The starting design is a 68-residue minibinder whose three helices and connecting loops lie along the regulatory protein RecX from Chromatiaceae.

Target sequence: MTEVPVEPAAEVAATEATVESAAAEEAAAEAPDALFEEIRSRALKLLSTREHSRLELARKLCQRGYPEAAVETVIESLVANELLSEERLIAAYVAERLAKGFGPLRIRAELREKGLSDERVQPYLELDDQTLSDCLTQAYRKRFGETEAEDQREQAKRARFLEYRGFPSRVIARFLGASPSARSDR

Starting binder: PPLSPEELEDEYGEGYNQDDDSIQSTDEASIENRRRARERLRTGDSGPPSSSAEHHEFFRQAMRRFRQ

Computed backbone of the complex, before any changes:
Amino acid sequence: MTEVPVEPAAEVAATEATVESAAAEEAAAEAPDALFEEIRSRALKLLSTREHSRLELARKLCQRGYPEAAVETVIESLVANELLSEERLIAAYVAERLAKGFGPLRIRAELREKGLSDERVQPYLELDDQTLSDCLTQAYRKRFGETEAEDQREQAKRARFLEYRGFPSRVIARFLGASPSARSDR
Amino acid sequence: PPLSPEELEDEYGEGYNQDDDSIQSTDEASIENRRRARERLRTGDSGPPSSSAEHHEFFRQAMRRFRQ
Repeated sequence: MTEVPVEPAAEVAATEATVESAAAEEAAAEAPDALFEEIRSRALKLLSTREHSRLELARKLCQRGYPEAAVETVIESLVANELLSEERLIAAYVAERLAKGFGPLRIRAELREKGLSDERVQPYLELDDQTLSDCLTQAYRKRFGETEAEDQREQAKRARFLEYRGFPSRVIARFLGASPSARSDR
Repeated sequence: PPLSPEELEDEYGEGYNQDDDSIQSTDEASIENRRRARERLRTGDSGPPSSSAEHHEFFRQAMRRFRQ
């Protein structure tokens, strides 16, 4: 109850710094709906091209100079309307990357860069061995055709390619160990 | 010396340097969401009237905290 109101003394000093801040605050207060709709419109353009994570969308919008708090408010609105869904992103991304010949280790790392935890992604990467083997075989044949590795140096190069594509070592070893050239080089 | 783009693709395969924004999923949910996003964009800046008013009030409150 003996607290002196900070506003009187701080108001004089804050008036000079607040004149500069008040201009920015008054501009935001005069058109907050316009700023919200501008950010939302930009976000909708991004979402109209592909699914995004919260992190991706926040980064792209902040790079355009929008305030972080404003961006987060817009993102929450988009989530509430299901225009942004990280679950749709994970499902769609996994399916497309597998079809492009990438393995689960690479896909997990790529989704982690988008801000999606391993725990959230794991259920989408529980593939049976046949599916995983088919994806690996398709990537291998697209890169090397019907050729067989002639020696162990080429075999190691091919194994490294499959590792960089993100296939697990056990699946690579099983695939390359069944190769006729690997069996004949013993 | 650093690998050229052709050498990187040869070493690591097709799609190594593919732009992430060019990847569009073909599943039904993602296709429908792209359609919804385009429709909301065509109808202008406003969402549903009541929802827009609520979001703008939350936005004003957030901008006040942002200044502080």

Helix 1 sits by RecX Tyr164, and the following loop pairs acidic side chains with RecX Arg50, Lys60 and Lys114. Helix 2 rests against the target's Leu44, Leu47 and Leu83, and helix 3 reaches its Phe36. Each design is compared with its parent, the best sequence so far. All structures and effects described here are model predictions, untested by experiment.

We begin with p.Ala37Tyr in helix 2, where the alanine nestles against RecX Leu47 and Ser48. Computed binding goes down, and the parent stays. The model cannot place this variant reliably, perhaps because the ring is too bulky for so close an approach.

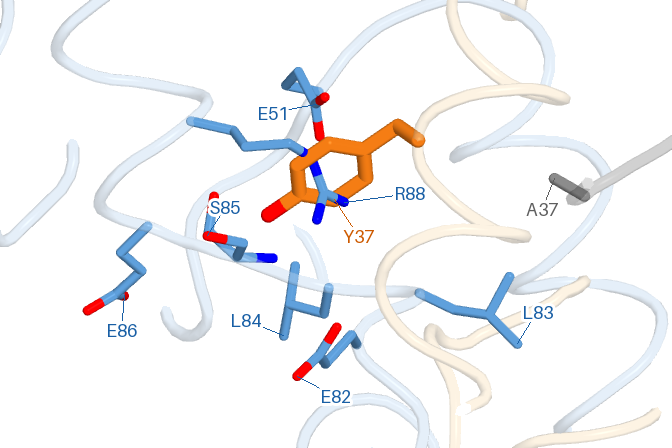
Here p.Ala37Tyr is overlaid on the parent's pose near RecX Glu51, Leu83 and Arg88, with the old side chain gray, the new one orange and target residues blue. Throughout, dashed lines are the polar contacts of just the one model drawn; the description keeps to bonds found in a majority of the models.

The substitution p.Ser25Phe changes a loop serine that touches RecX Ala92, just before helix 2. This design is expected to be a much stronger binder and becomes the parent. The ring contacts RecX Arg50, Glu51, Leu89, Ala92, Tyr93 and Glu96, and binder Ile23 now meets that same Glu96. Filling this partly hydrophobic pocket apparently outweighs losing a salt bridge from binder Asp20 and a hydrogen bond from binder Gln24.

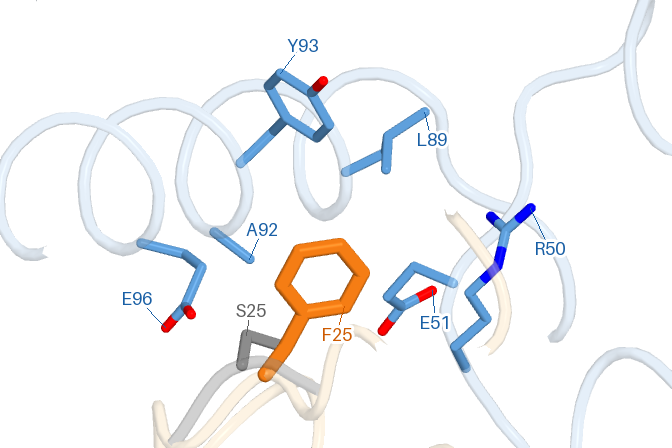
The p.Ser25Phe site is shown among RecX Leu89, Ala92 and Tyr93.

Next comes p.Phe25His/p.Asn33Trp/p.Ala37Val/p.Met63Ile. Besides the pocket ring and the close-set alanine, it replaces helix 2's Asn33, which hydrogen-bonds to RecX Arg88 and the Leu83 backbone, and helix 3's Met63, which has no steady partner. By the model, it is far less likely to bind, and no dependable pose emerges. A more polar ring or crowding along helix 2 could be responsible.

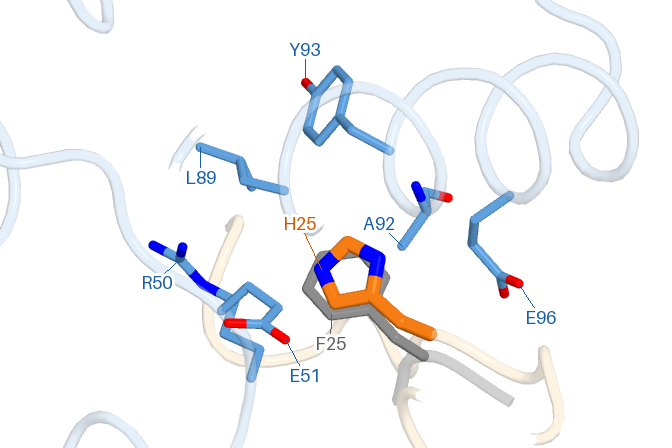
RecX Leu89, Ala92 and Tyr93 surround p.Phe25His.

In p.Tyr16Ala/p.Asp27Lys/p.Arg38Lys/p.Phe59Trp, the two original loop residues only graze RecX Arg106 and Ala92, respectively. Helix 2's Arg38 hydrogen-bonds to the target's Ser48 backbone, and helix 3's Phe59 leans on its Pro32. Computed binding falls sharply. With no trustworthy structure, we cannot single out a cause.

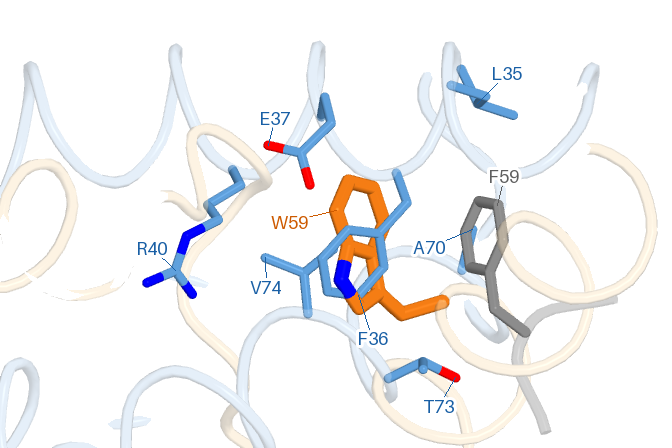
The p.Phe59Trp variant is laid onto the parent's pose beside RecX Leu35, Phe36 and Thr73.

With p.Tyr12Gln we turn to helix 1, where the tyrosine lies against RecX Tyr164. Predicted binding is about the same, so the parent stays. Glutamine keeps that contact, its backbone bonds to RecX Arg165, and binder Asp10 and Glu11 gain contacts. An aromatic ring seems dispensable here.

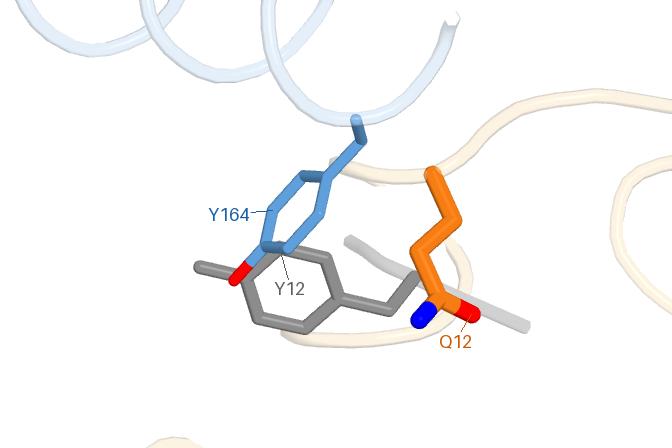
The substitution p.Tyr12Gln appears beside RecX Tyr164.

In helix 3, p.His56Lys replaces a histidine with no stable target contact in this parent. The design is level by the score and is set aside. Lysine finds no lasting partner either, which may explain why, although the backbone of binder Asp45 gains a bond to RecX Arg40.

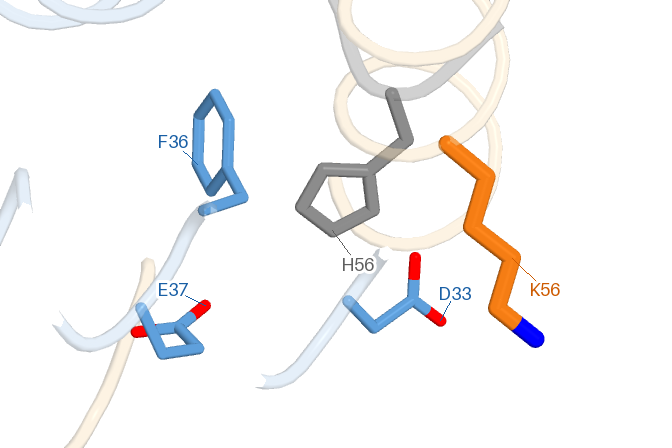
RecX Asp33, Phe36 and Glu37 are drawn around p.His56Lys.

Now consider p.Arg34Met/p.Arg38Lys/p.Phe59Asp/p.Ala62Glu. Both helix 2 arginines touch RecX Ser48, the first also reaching Thr49; in helix 3, Phe59 meets RecX Pro32 and Ala62 has no regular partner. Computed binding hardly moves, and the parent remains. Met34 and Lys38 keep the binder against RecX Ser48, while the pose shifts and the new acids brush RecX Ser77. That rearrangement may cushion the loss of the ring.

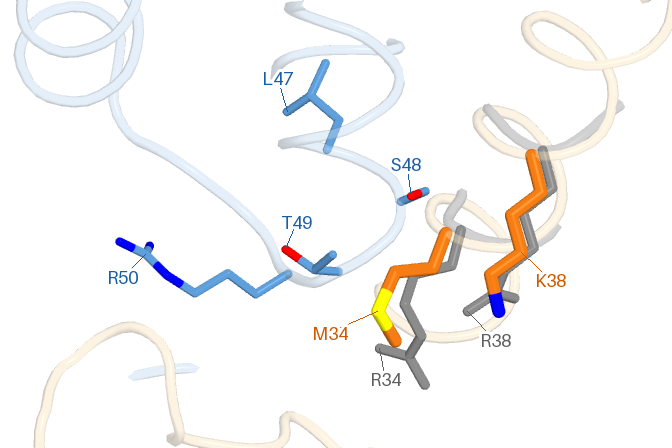
Both p.Arg34Met and p.Arg38Lys are shown with RecX Ser48, Thr49 and Arg50.

The design p.Asp21Tyr/p.Ile23Leu/p.Ser30His/p.His56Asn alters a loop aspartate salt-bridged to RecX Arg50 and Lys60, the isoleucine on RecX Glu96, a helix 2 serine bonded to RecX Glu51, and the unengaged histidine. A much weaker binder is predicted, with no settled placement. Removing an acid from between basic partners is a plausible cause, though it is not isolated.

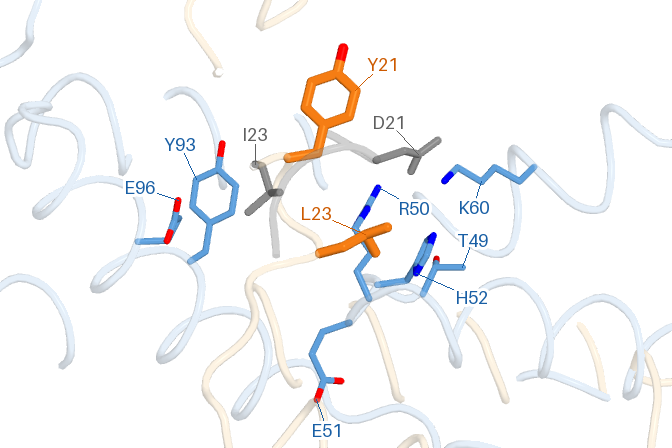
Overlaid on the parent's pose, p.Asp21Tyr and p.Ile23Leu appear with RecX Arg50, Lys60 and Glu96.

Just after helix 1, p.Gly13Asp puts a side chain on a glycine that makes no consistent contact. The model finds binding about equally likely, and glycine stays. The aspartate merely skims RecX Phe102 and Arg165. Elsewhere, helix 3 gains polar contacts while binder Tyr12 leaves RecX Tyr164, possibly an even trade.

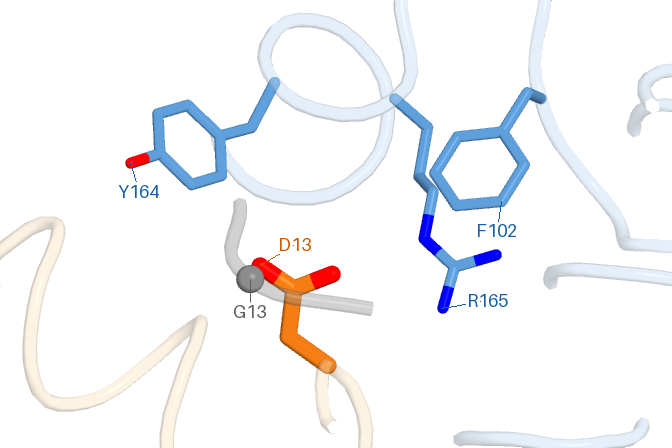
For p.Gly13Asp, the parent is laid onto the new pose near RecX Phe102, Tyr164 and Arg165.

Take p.Glu11Ile/p.Asp20Leu/p.Asn33Lys/p.Ala37Lys. In the binder, Glu11 of helix 1 is unengaged, loop residue Asp20 pairs with RecX Lys114, and Asn33 and Ala37 sit against RecX Arg88 and Leu47, respectively. The result is far inferior by the score, and its position is uncertain. Losing acids and adding lysines near a basic surface may hurt, as may crowding.

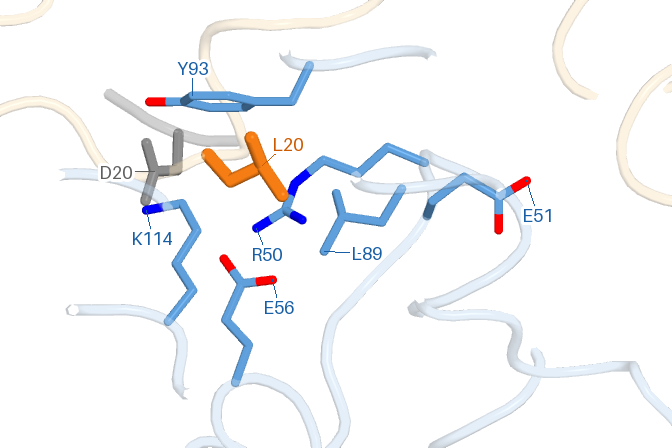
The p.Asp20Leu site is seen with RecX Arg50, Glu56 and Lys114.

The design p.Ser50Met/p.Ser52Tyr/p.His55Glu/p.His56Lys covers the start of helix 3 and the loop before it. Of the old residues, only His55 even brushes the target, at RecX Ala80. Computed binding rises sharply, making this the parent. Binder Met50 lies on RecX Ser77 and Ala80, while binder Tyr52 meets the target's Phe36 and Arg40 and hydrogen-bonds to its Glu37. The new Glu55 and Lys56 also touch RecX Phe36 and form salt bridges with its Arg40 and Asp33, respectively. Packing bordered by matched charges probably anchors the helix. Credit goes to the group, since the lysine alone made little difference.

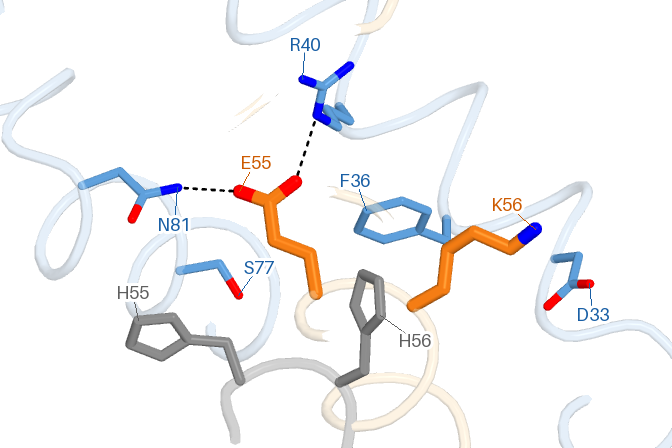
With the previous parent laid onto the new pose, p.His55Glu and p.His56Lys appear by RecX Asp33, Phe36 and Arg40.

Back in the first loop, p.Ile23Ala trims a side chain resting on RecX Tyr93 and Glu96. Expected binding is essentially unchanged, and isoleucine is retained. Alanine only grazes RecX Thr49 and Arg50, and binder Tyr16 and Gln18 lose contacts, suggesting that these interactions contribute little.

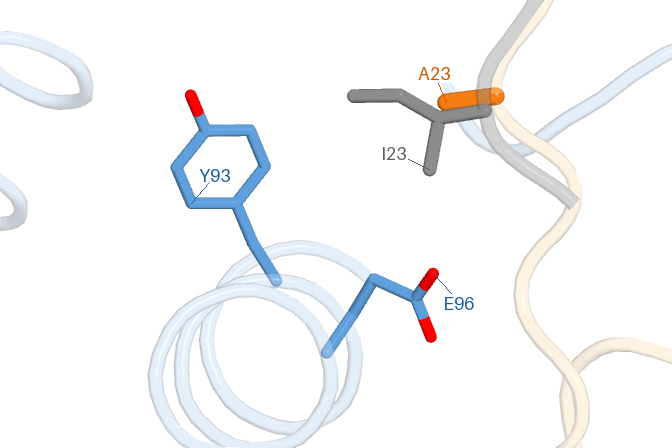
RecX Tyr93 and Glu96 are drawn beside p.Ile23Ala.

In p.Phe25Ser/p.Ala37Ser/p.Lys56Arg/p.Phe59Lys, the substitutions reach the pocket ring, the alanine on RecX Leu47, the lysine paired with RecX Asp33, and a phenylalanine now seated among RecX Leu35, Phe36 and Val74. Binding becomes far less likely by the model, which offers no convincing pose. Giving up both rings is a likely reason, consistent with the earlier comparison of serine and phenylalanine at binder position 25.

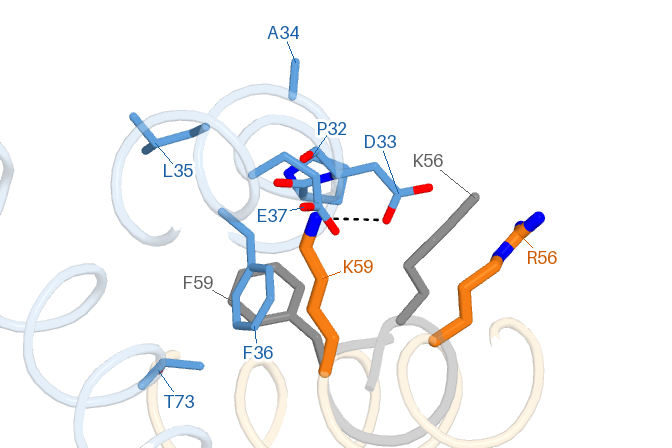
Here p.Phe59Lys and p.Lys56Arg are shown with RecX Asp33, Leu35 and Phe36.

Then there is p.Tyr12Met/p.Tyr16Glu/p.Asn33Tyr/p.Tyr52Gln. The three tyrosines rest on RecX Tyr164, Arg106 and Phe36, respectively, and the asparagine bonds to RecX Leu83 and Arg88. This is expected to be a far weaker binder, and its placement is unresolved. Lost hydrogen bonds on helix 2 or lost packing on helix 3 could each contribute.

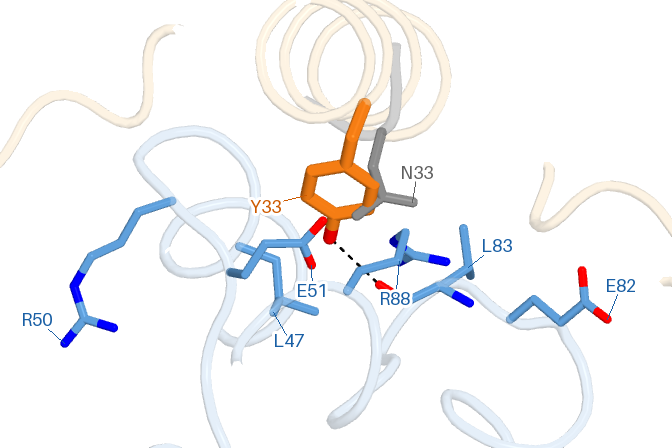
The substitution p.Asn33Tyr appears near RecX Leu47, Leu83 and Arg88.

On helix 1, p.Glu11Leu replaces a glutamate in light contact with RecX Arg143, Lys157 and Phe161. Computed binding holds steady, and the parent is kept. Leucine settles against RecX Phe161, a sensible hydrophobic pairing that apparently adds little.

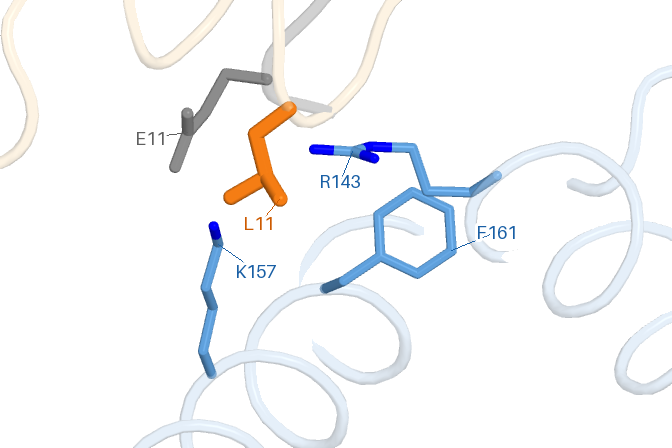
RecX Arg143, Lys157 and Phe161 frame p.Glu11Leu.

The design p.Asp10Glu/p.Glu11Leu/p.Glu14Asp/p.Arg40Ala combines that substitution with others. Binder Asp10 bonds through its backbone to RecX Arg143, binder Glu14 pairs with RecX Lys142, and the binder's own Arg40, in helix 2, lies on RecX Leu44 and Leu83. By the score it is comparable to the parent, which stays. The swapped acids make only glancing contact, leucine again meets RecX Phe161, and alanine still touches RecX Leu44. New hydrogen bonds from the second loop may offset the losses.

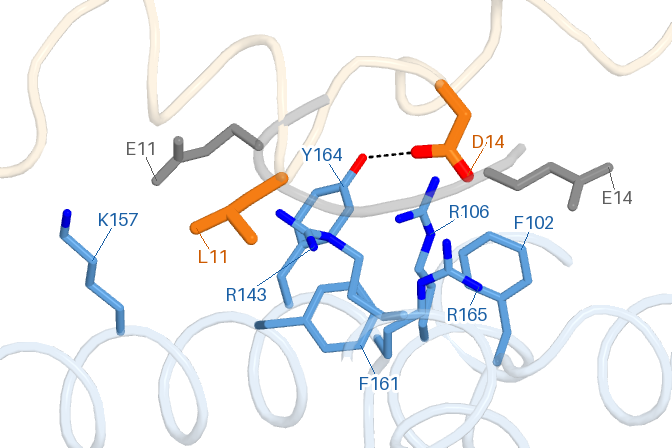
Both p.Glu11Leu and p.Glu14Asp are shown with RecX Phe102, Phe161 and Tyr164.

The best design overall is p.Ser25Phe/p.Ser50Met/p.Ser52Tyr/p.His55Glu/p.His56Lys. It is predicted to bind far better than the start, and its interface is modelled with confidence.

Its sequence: PPLSPEELEDEYGEGYNQDDDSIQFTDEASIENRRRARERLRTGDSGPPMSYAEEKEFFRQAMRRFRQ

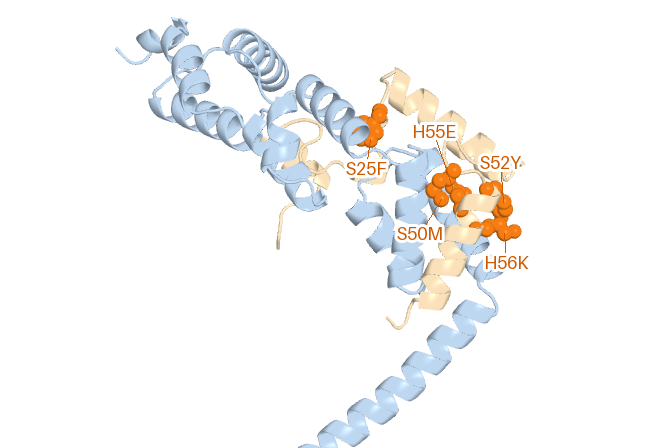
The whole complex shows RecX in pale blue and the binder in pale orange, with side chains that differ from the start as orange spheres.

So what does this target want? The predictions most clearly favor a hydrophobic ring at binder position 25, in the pocket by RecX Leu89, Ala92 and Tyr93. They also favor, as a set, methionine at 50 and tyrosine at 52 for packing, an acid at 55 facing RecX Arg40, and a base at 56 facing RecX Asp33.

They support keeping the binder's Ala37 small. More tentatively, because these residues change only in combinations, they favor its hydrogen-bonding Asn33 and its acidic Asp20 and Asp21. Binder Phe59 occupies a hydrophobic patch in the best design, although an earlier parent tolerates its loss. The substitutions tried by themselves around helix 1 and at binder position 23 make little difference. What the predictions discourage is bulk where helix 2 meets the target, stripping acids from the first loop, and giving up the ring at position 25.